Fitting a nanobody to a helix and strand edge of an alpha/beta hydrolase

The site on this target, an alpha/beta hydrolase fold protein from Hyphomicrobiales, poses a mixed chemical problem. A helix rich in small residues lies beside a strand with accessible backbone, and charged side chains border both. A binder has to cover the nonpolar surface while compensating any polar groups it takes out of water. The structures and binding effects described here all come from computation, and nothing has been measured.

Target sequence: MDSAFIEPTLDAGAAVGQLVLVPGLGCTEQLFAGQVCRLARHSRVRFADTRRDDTIAGMARRLLEEVDGPFALAGLSMGGYVAMEVVRQAPSRVTRLALLDTTAAPDAESAREFRLKLSDLALRGHLDEVHEALWPRLVAPSRRDDAVLEGQVYSMLVATGGAAFARQQNAIIGRADSRPVLEGVAVPTLIVVGSEDIVTPVATAAEMAGLVPGARLTVVEGSGHLSTMEAAATVADAMEEWLTH

Starting nanobody (VHH): EVQLVESGGGVVQPGGSLRLSCAASGFTSSINVSYWYRQAAGIERELIAAIIGDGSTFYVDSVKGRFTISRDNSENTMYLQMNSLRAEDTGLYYCARLQEVSSRNPGYLTLYISWGQGTLVTVSS

Predicted structure:
Amino acid sequence: MDSAFIEPTLDAGAAVGQLVLVPGLGCTEQLFAGQVCRLARHSRVRFADTRRDDTIAGMARRLLEEVDGPFALAGLSMGGYVAMEVVRQAPSRVTRLALLDTTAAPDAESAREFRLKLSDLALRGHLDEVHEALWPRLVAPSRRDDAVLEGQVYSMLVATGGAAFARQQNAIIGRADSRPVLEGVAVPTLIVVGSEDIVTPVATAAEMAGLVPGARLTVVEGSGHLSTMEAAATVADAMEEWLTH
Amino acid sequence: EVQLVESGGGVVQPGGSLRLSCAASGFTSSINVSYWYRQAAGIERELIAAIIGDGSTFYVDSVKGRFTISRDNSENTMYLQMNSLRAEDTGLYYCARLQEVSSRNPGYLTLYISWGQGTLVTVSS
């Protein structure tokens, strides 16, 4: 043991450093509620603010300004886009990378019309209609009748608010191609995808796994796009292993 | 025990073609994803193409339109057809495939990339 004077049992979270979690479109830190207690055993857990910027680059810049020193970094969906952009802007700051239910590709042209329609609804205060449009795509078919999960997801959208949601959609539409960023990643990397994810399917995660030599790909059986909520314990297992090994 | 064996490498002039083969055995994962990588001298391996279980393919920009990844009907042999070869295509070519790792948790699969030994492609005038 190379410890001379520190009381290592006083704050186990501080001993491993810090972990930044980046939520997805229309999400809050509640997206990660199922993982926080497990991860906080090993790191000081922090959440990125994605509500104030309208570009992925701006969200990444804000994260880097608000967190000092090196950190492990995990993002879900849009939060994954932000995480990869943080790696582009400041690769030496990121000690470990976790990419959850996300893609490295730029936005599909075919998605643009749908995103703009949802942004218009959100700006008009019709978040219930935004939720109705998104909900069937966000979760596995077996979870579509889960009223508790639906209420949690809807509550996150409402807490995000229409103006922030529209800014996030603008950021998603304009995002860079992050596949070149992944080619240069050498830190321990976890990739998680739900087997039933129709927003960012297994094929998309496999592309990222191929771009990051040594990355671990975890496919969560029966989960859709919100794996941290749909399979909370399973994702916590994978993230804890990634964070501590 | 899983095994990947590449073949078909050789020396070719610029503008020429080669077809690489990869024979796979011992893989049991339901996730059938295979890749081709290349490694030039002094450079890290780079992904160049992938084929997914549903037949979807991905290519990096530097080979798109020139290279084609494919699989035989049994899916135990994968191919890379390389056309319009350039000097910068010179390198060791590896096939790779996702391999399932035993999981303590039955709710998910954990996969990592398993590698072949490589086959050399030299493009020179």
């Amino acid at each position: 043991m190379d410890s001379a004077f520190i009381e290592p049992t006083l704050d186990a979270g501080a001993a491993v450093g810090q972990l930044v979690l980046v939520p997805g479109l229309g999400c809050t830190e509640q997206l990660f509620a199922g993982q926080v207690c497990r991860l906080a055993r090993h790191s000081r857990v922090r959440f990125a603010d994605t509500r104030r910027d309208d570009t992925i680059a701006g969200m990444a810049r804000r994260l880097l300004e608000e967190v000092d020193g090196p950190f492990a970094l995990a993002g879900l969906s849009m939060g994954g886009y932000v995480a990869m952009e943080v790696v582009r802007q400041a690769p030496s700051r990121v000690t470990r990378l976790a990419l959850l239910d996300t893609t490295a590709a730029p936005d599909a042209e075919s998605a643009r019309e749908f995103r703009l329609k949802l942004s218009d609804l959100a700006l008009r205060g019709h978040l219930d209609e935004v939720h109705e449009a998104l909900w069937p795509r966000l979760v596995a078919p077996s979870r579509r009748d889960d009223a508790v999960l639906e209420g949690q997801v809807y509550s996150m959208l409402v807490a995000t608010g229409g103006a922030a949601f529209a800014r996030q959609q603008n950021a998603i539409i304009g995002r860079a191609d992050s596949r070149p960023v992944l080619e240069g990643v050498a830190v321990p990397t976890l990739i998680v995808v739900g087997s039933e994810d129709i927003v960012t399917p297994v094929a998309t995660a496999a592309e990222m796994a191929g771009l990051v030599p040594g990355a671990r790909l975890t496919v969560v059986e029966g989960s859709g796009h919100l794996s941290t909520m749909e399979a909370a314990a399973t994702v916590a297992d994978a993230m804890e292993e990634w964070l501590t090994h | 025990e899983v095994q990947l064996v590449e073949s078909g490498g050789g020396v070719v002039q610029p503008g020429g073609s080669l077809r690489l083969s990869c024979a796979a055995s011992g893989f049991t994962s339901s996730i059938n994803v295979s890749y081709w990588y290349r490694q030039a001298a002094g450079i890290e391996r780079e992904l160049i193409a992938a084929i997914i279980g549903d037949g979807s393919t991905f290519y990096v920009d530097s080979v798109k339109g020139r290279f084609t990844i494919s699989r035989d009907n049994s899916e135990n042999t994968m191919y890379l057809q390389m056309n319009s070869l350039r000097a910068e295509d010179t390198g060791l070519y590896y096939c790779a495939r996702l391999q399932e790792v035993s999981s303590r948790n039955p709710g998910y699969l954990t996969l990592y990339i398993s590698w072949g030994q490589g086959t050399l492609v030299t493009v020179s005038s």

Numbering runs sequentially along each chain, with no antibody scheme, and every residue numbered above 125 is the target's. At the start, the binder's CDR1, CDR2 and framework cover the helix from Ala203 to Leu211, while CDR3 pairs with the backbone of Leu217, Val219 and Glu221. Each trial is built on and compared with the baseline, the best design so far.

1. L109R changes a CDR3 leucine whose backbone hydrogen-bonds to that of target Val219. Computed binding is about the same, and the baseline stands. Arg109 keeps the bond and adds a salt bridge to target Glu221. The cost of desolvating the two charges may cancel their attraction.

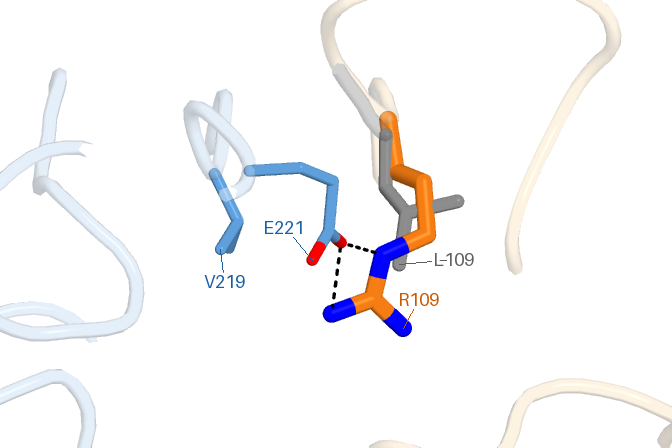
L109R beside target Val219 and Glu221, with the old side chain gray, the new one orange and target residues blue. Throughout, dashed lines are the polar contacts of just the one model drawn; the text goes by what most predictions agree on, which may be fewer bonds.

2. L111F replaces a CDR3 leucine that meets target Leu217 through both backbone pairing and packing. The modelled interaction gets stronger, and the substitution is carried forward. Phe111 retains both contacts and also reaches Val219, so the larger ring probably covers more of the strand's hydrophobic face.

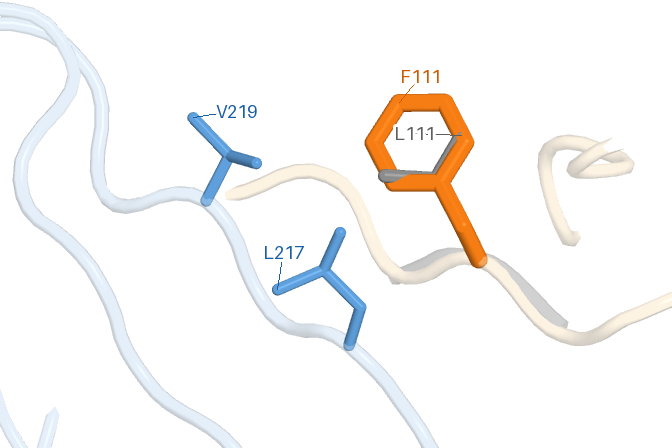
L111F with target Leu217 and Val219.

3. G107A/I113A alters two CDR3 residues: Gly107 pairs with the backbone of target Glu221, and Ile113 grazes Ala209 and Gly210. The variant is a poorer predicted binder and is dropped. Ala107 loses the hydrogen bond and only brushes Thr234, while Ala113 has no lasting contact. The loop may need glycine's flexibility, but either substitution could be responsible.

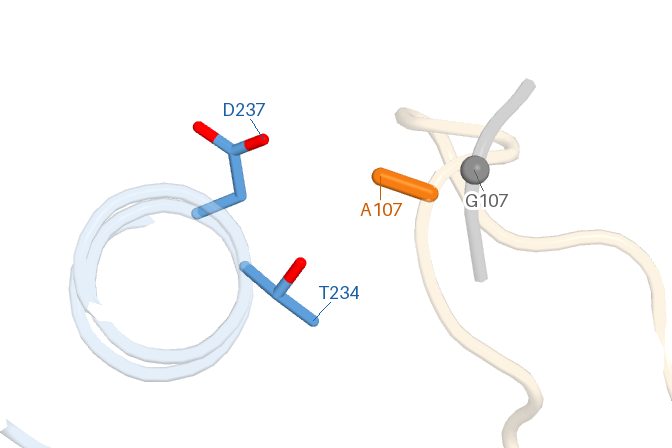
G107A near target Thr234 and Asp237, with the old binder laid onto the new pose.

4. I52L/F58K changes CDR2, where Ile52 rests against target Ala203 and Phe58 against Glu207. Computed binding goes up, and both substitutions join the baseline. Leu52 spans Ala203, Ala206 and Glu207, Lys58 stays against Glu207, and binder Asp54 now meets Ala203. Broader helix coverage and a positive charge near the glutamate could each help, though no salt bridge appears and their effects cannot be separated.

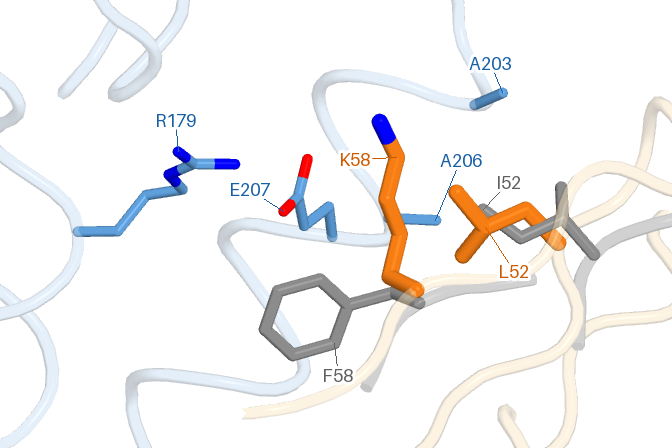
I52L/F58K with target Arg179, Ala203, Ala206 and Glu207.

5. Y35T shortens a CDR1 tyrosine that hydrogen-bonds to the backbone of target Ala206 and lies over Gly210. The change is computed to be strongly unfavorable, so Tyr35 stays. The variant cannot be placed reliably on the target. Threonine is presumably too short to supply either the hydrogen bond or the flat cover over glycine.

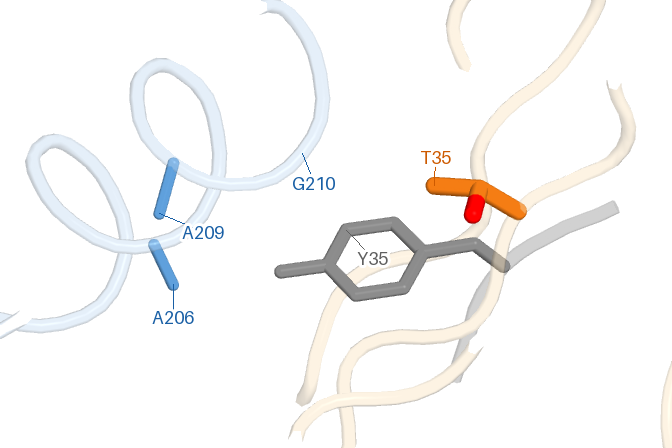
Y35T with target Ala206, Ala209 and Gly210.

6. Y112E puts an acid in place of a CDR3 tyrosine that leans on target Arg216. It outperforms the baseline in silico and is kept. Glu112 preserves the packing and forms a salt bridge with Arg216, and binder Asn105 gains a hydrogen bond to target Asp237. Adding a charge pair without giving up contact likely explains the gain.

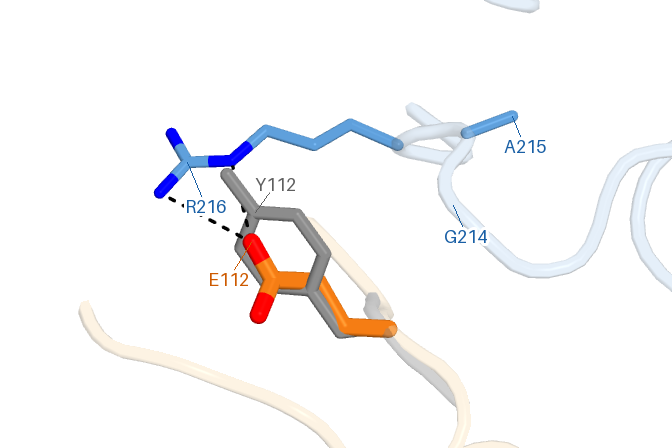
Y112E with target Gly214, Ala215 and Arg216.

7. L98Q swaps a CDR3 leucine touching target Ala206 for a polar residue. Predicted binding holds roughly level, and Leu98 remains. Gln98 contacts target Leu217 instead, which suggests an even trade.

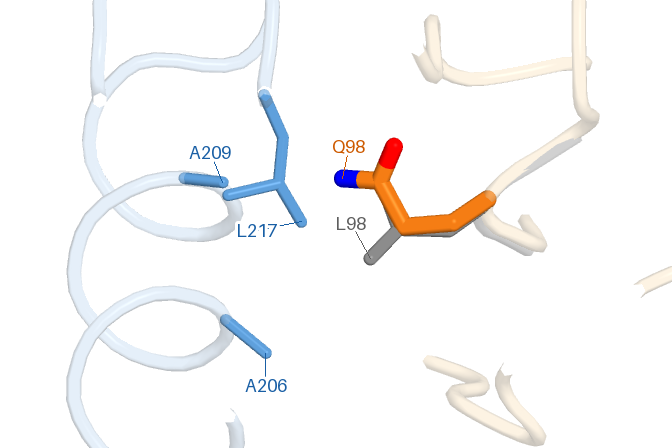
L98Q with target Ala206, Ala209 and Leu217.

8. D54I exchanges the CDR2 aspartate next to target Ala203 for a branched hydrophobic residue. The modelled interaction gets much weaker, and the baseline is unchanged. The nanobody adopts a different pose, in which Ile54 makes a backbone hydrogen bond to target Asp128. Aspartate may support the loop's shape, since its modest contact hardly explains so large a loss.

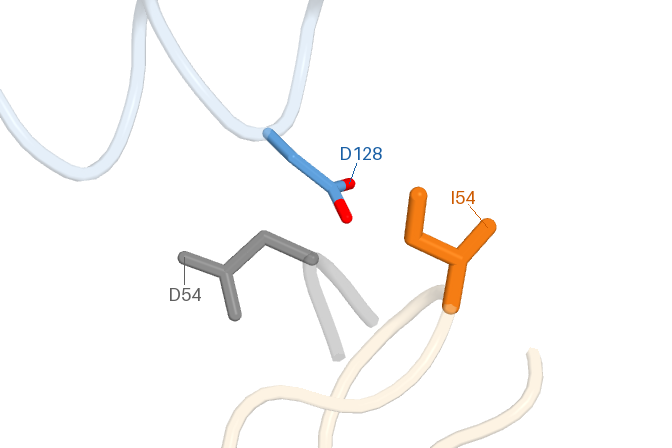
D54I with target Asp128, the old binder superimposed on the new pose.

9. R104Y/E112Y places tyrosines at two CDR3 positions that both pack and form salt bridges, Arg104 with target Glu241 and Glu112 with target Arg216. Computed binding goes down, and neither is kept. Tyr104 finds no stable partner, Tyr112 still touches Arg216 but with a hydrogen bond replacing the salt bridge, and binder Tyr108 leaves Ala238. Trial 6 suggests that position 112 accounts for some of the loss, while the share of position 104 is unknown.

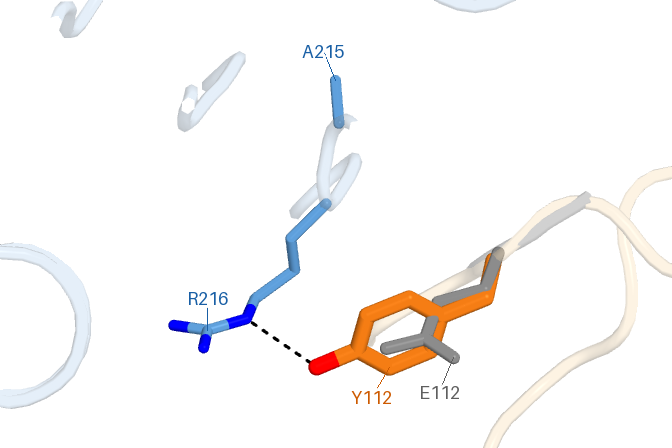
E112Y with target Ala215 and Arg216.

10. V33I adds one carbon to a CDR1 valine seated against target Ala206. The result is a far poorer predicted binder, so Val33 is retained. Ile33 still meets Ala206, but binder Leu52 loses Ala206 and Glu207, and Asp54 loses Ala203. The extra bulk seems to prop CDR2 away from the helix.

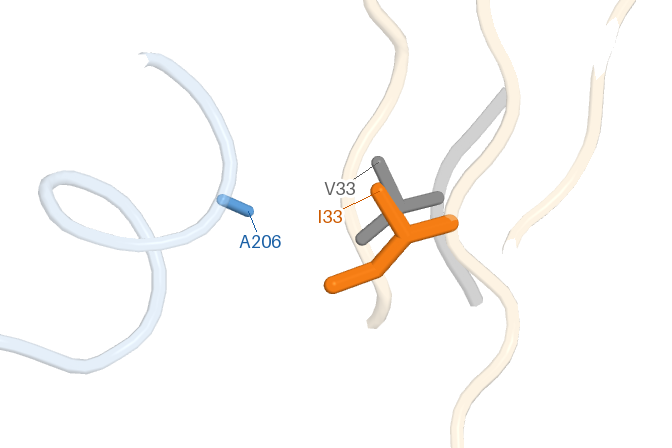
V33I with target Ala206.

11. K58N replaces the CDR2 lysine lying along target Glu207 with a shorter, neutral residue. It underperforms by a wide margin in silico and is set aside. Asn58 scarcely reaches Glu207, and the contacts of binder Leu52 with Ala206 and Asp54 with Ala203 disappear. Because phenylalanine and lysine both pack here, reach may matter as well as charge.

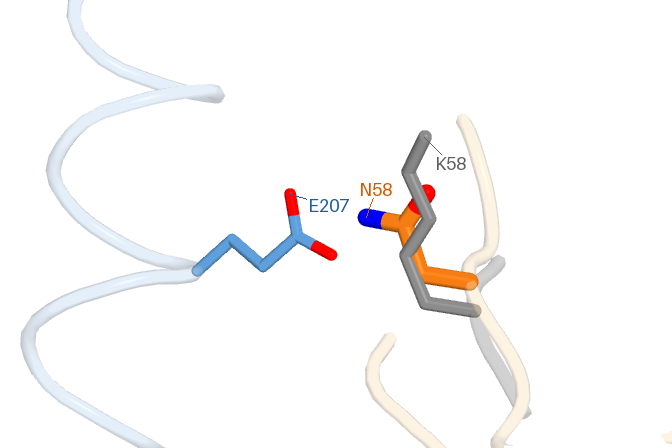
K58N with target Glu207.

12. F111L restores leucine where binder Phe111 pairs with the backbone of target Leu217 and covers Leu217 and Val219. The modelled interaction gets weaker, and Phe111 stays. Leu111 holds on to Leu217 but misses Val219, while binder Asp54 and Tyr108 lose Ala203 and Ala238, respectively. This mirrors trial 2 and supports the value of the wider ring.

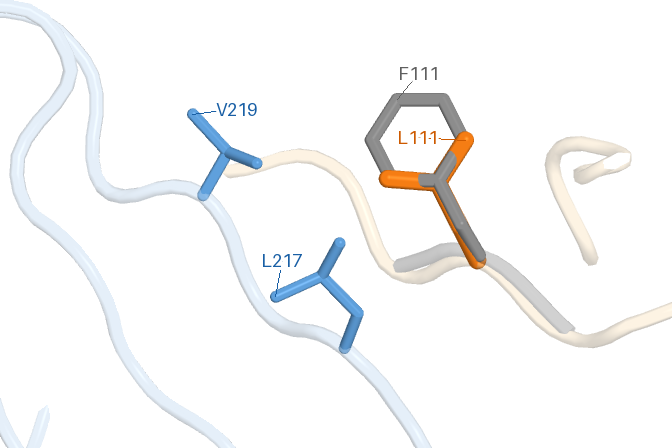
F111L with target Leu217 and Val219.

13. L109S trims the CDR3 leucine that bonds to the backbone of target Val219 and, in this baseline, also touches Glu221. Computed binding is essentially unchanged, so the baseline keeps leucine. Ser109 maintains the backbone bond, although the Glu221 contact lapses, as does that of binder Asp54 with Ala203. Together with trial 1, this implies that the position works mainly through its backbone.

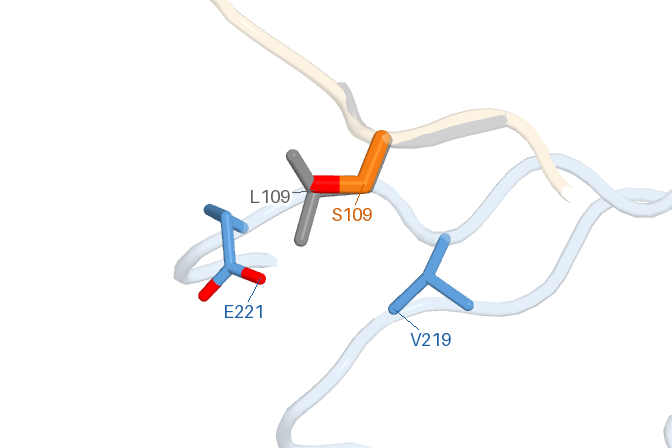
L109S with target Val219 and Glu221.

14. F111P introduces proline at the CDR3 position that bonds to the backbone of target Leu217 and spans Leu217 and Val219. Computed binding goes down sharply, and the substitution is discarded. No dependable bound arrangement emerges. Proline has no amide hydrogen and restricts the backbone, so it probably disrupts strand pairing besides removing the aromatic ring.

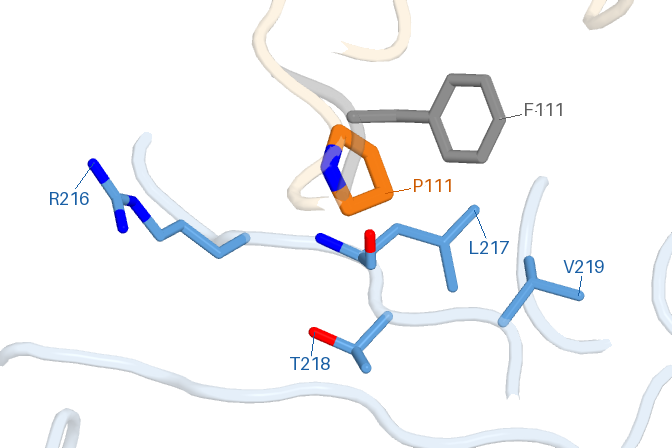
F111P laid onto the earlier design's pose, with target Arg216, Leu217, Thr218 and Val219.

The best design overall is the baseline set in trial 6, carrying I52L/F58K/L111F/Y112E. It is a far better predicted binder than the start, and its interface is modelled with confidence.

Final sequence: EVQLVESGGGVVQPGGSLRLSCAASGFTSSINVSYWYRQAAGIERELIAAILGDGSTKYVDSVKGRFTISRDNSENTMYLQMNSLRAEDTGLYYCARLQEVSSRNPGYLTFEISWGQGTLVTVSS

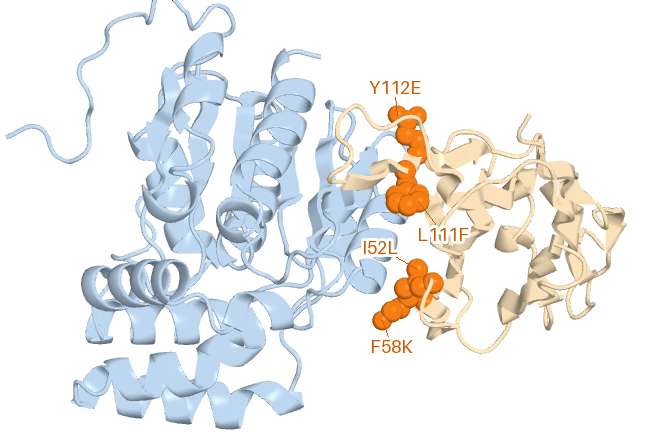
The final complex, with the target pale blue, the binder pale orange and the side chains that differ from the start as orange spheres.

Along the target strand, the predictions favor a CDR3 that pairs its backbone through binder positions 107, 109 and 111, with an aromatic ring at 111 covering Leu217 and Val219 and an acid at 112 facing Arg216. Positions 98 and 109 tolerate the polar replacements tried. Gly107, Ile113 and the Arg104 salt bridge to Glu241 are reasonable to keep, though each is only tested in a double substitution.

On the target helix, the predictions favor a close fit: a compact Val33 against Ala206, Tyr35 over Gly210, and Leu52 together with a long side chain such as Lys58 at Glu207, with Asp54 retained. They argue against extra bulk at binder position 33, short side chains at 35 or 58, a branched hydrophobic residue at 54, and proline at 111.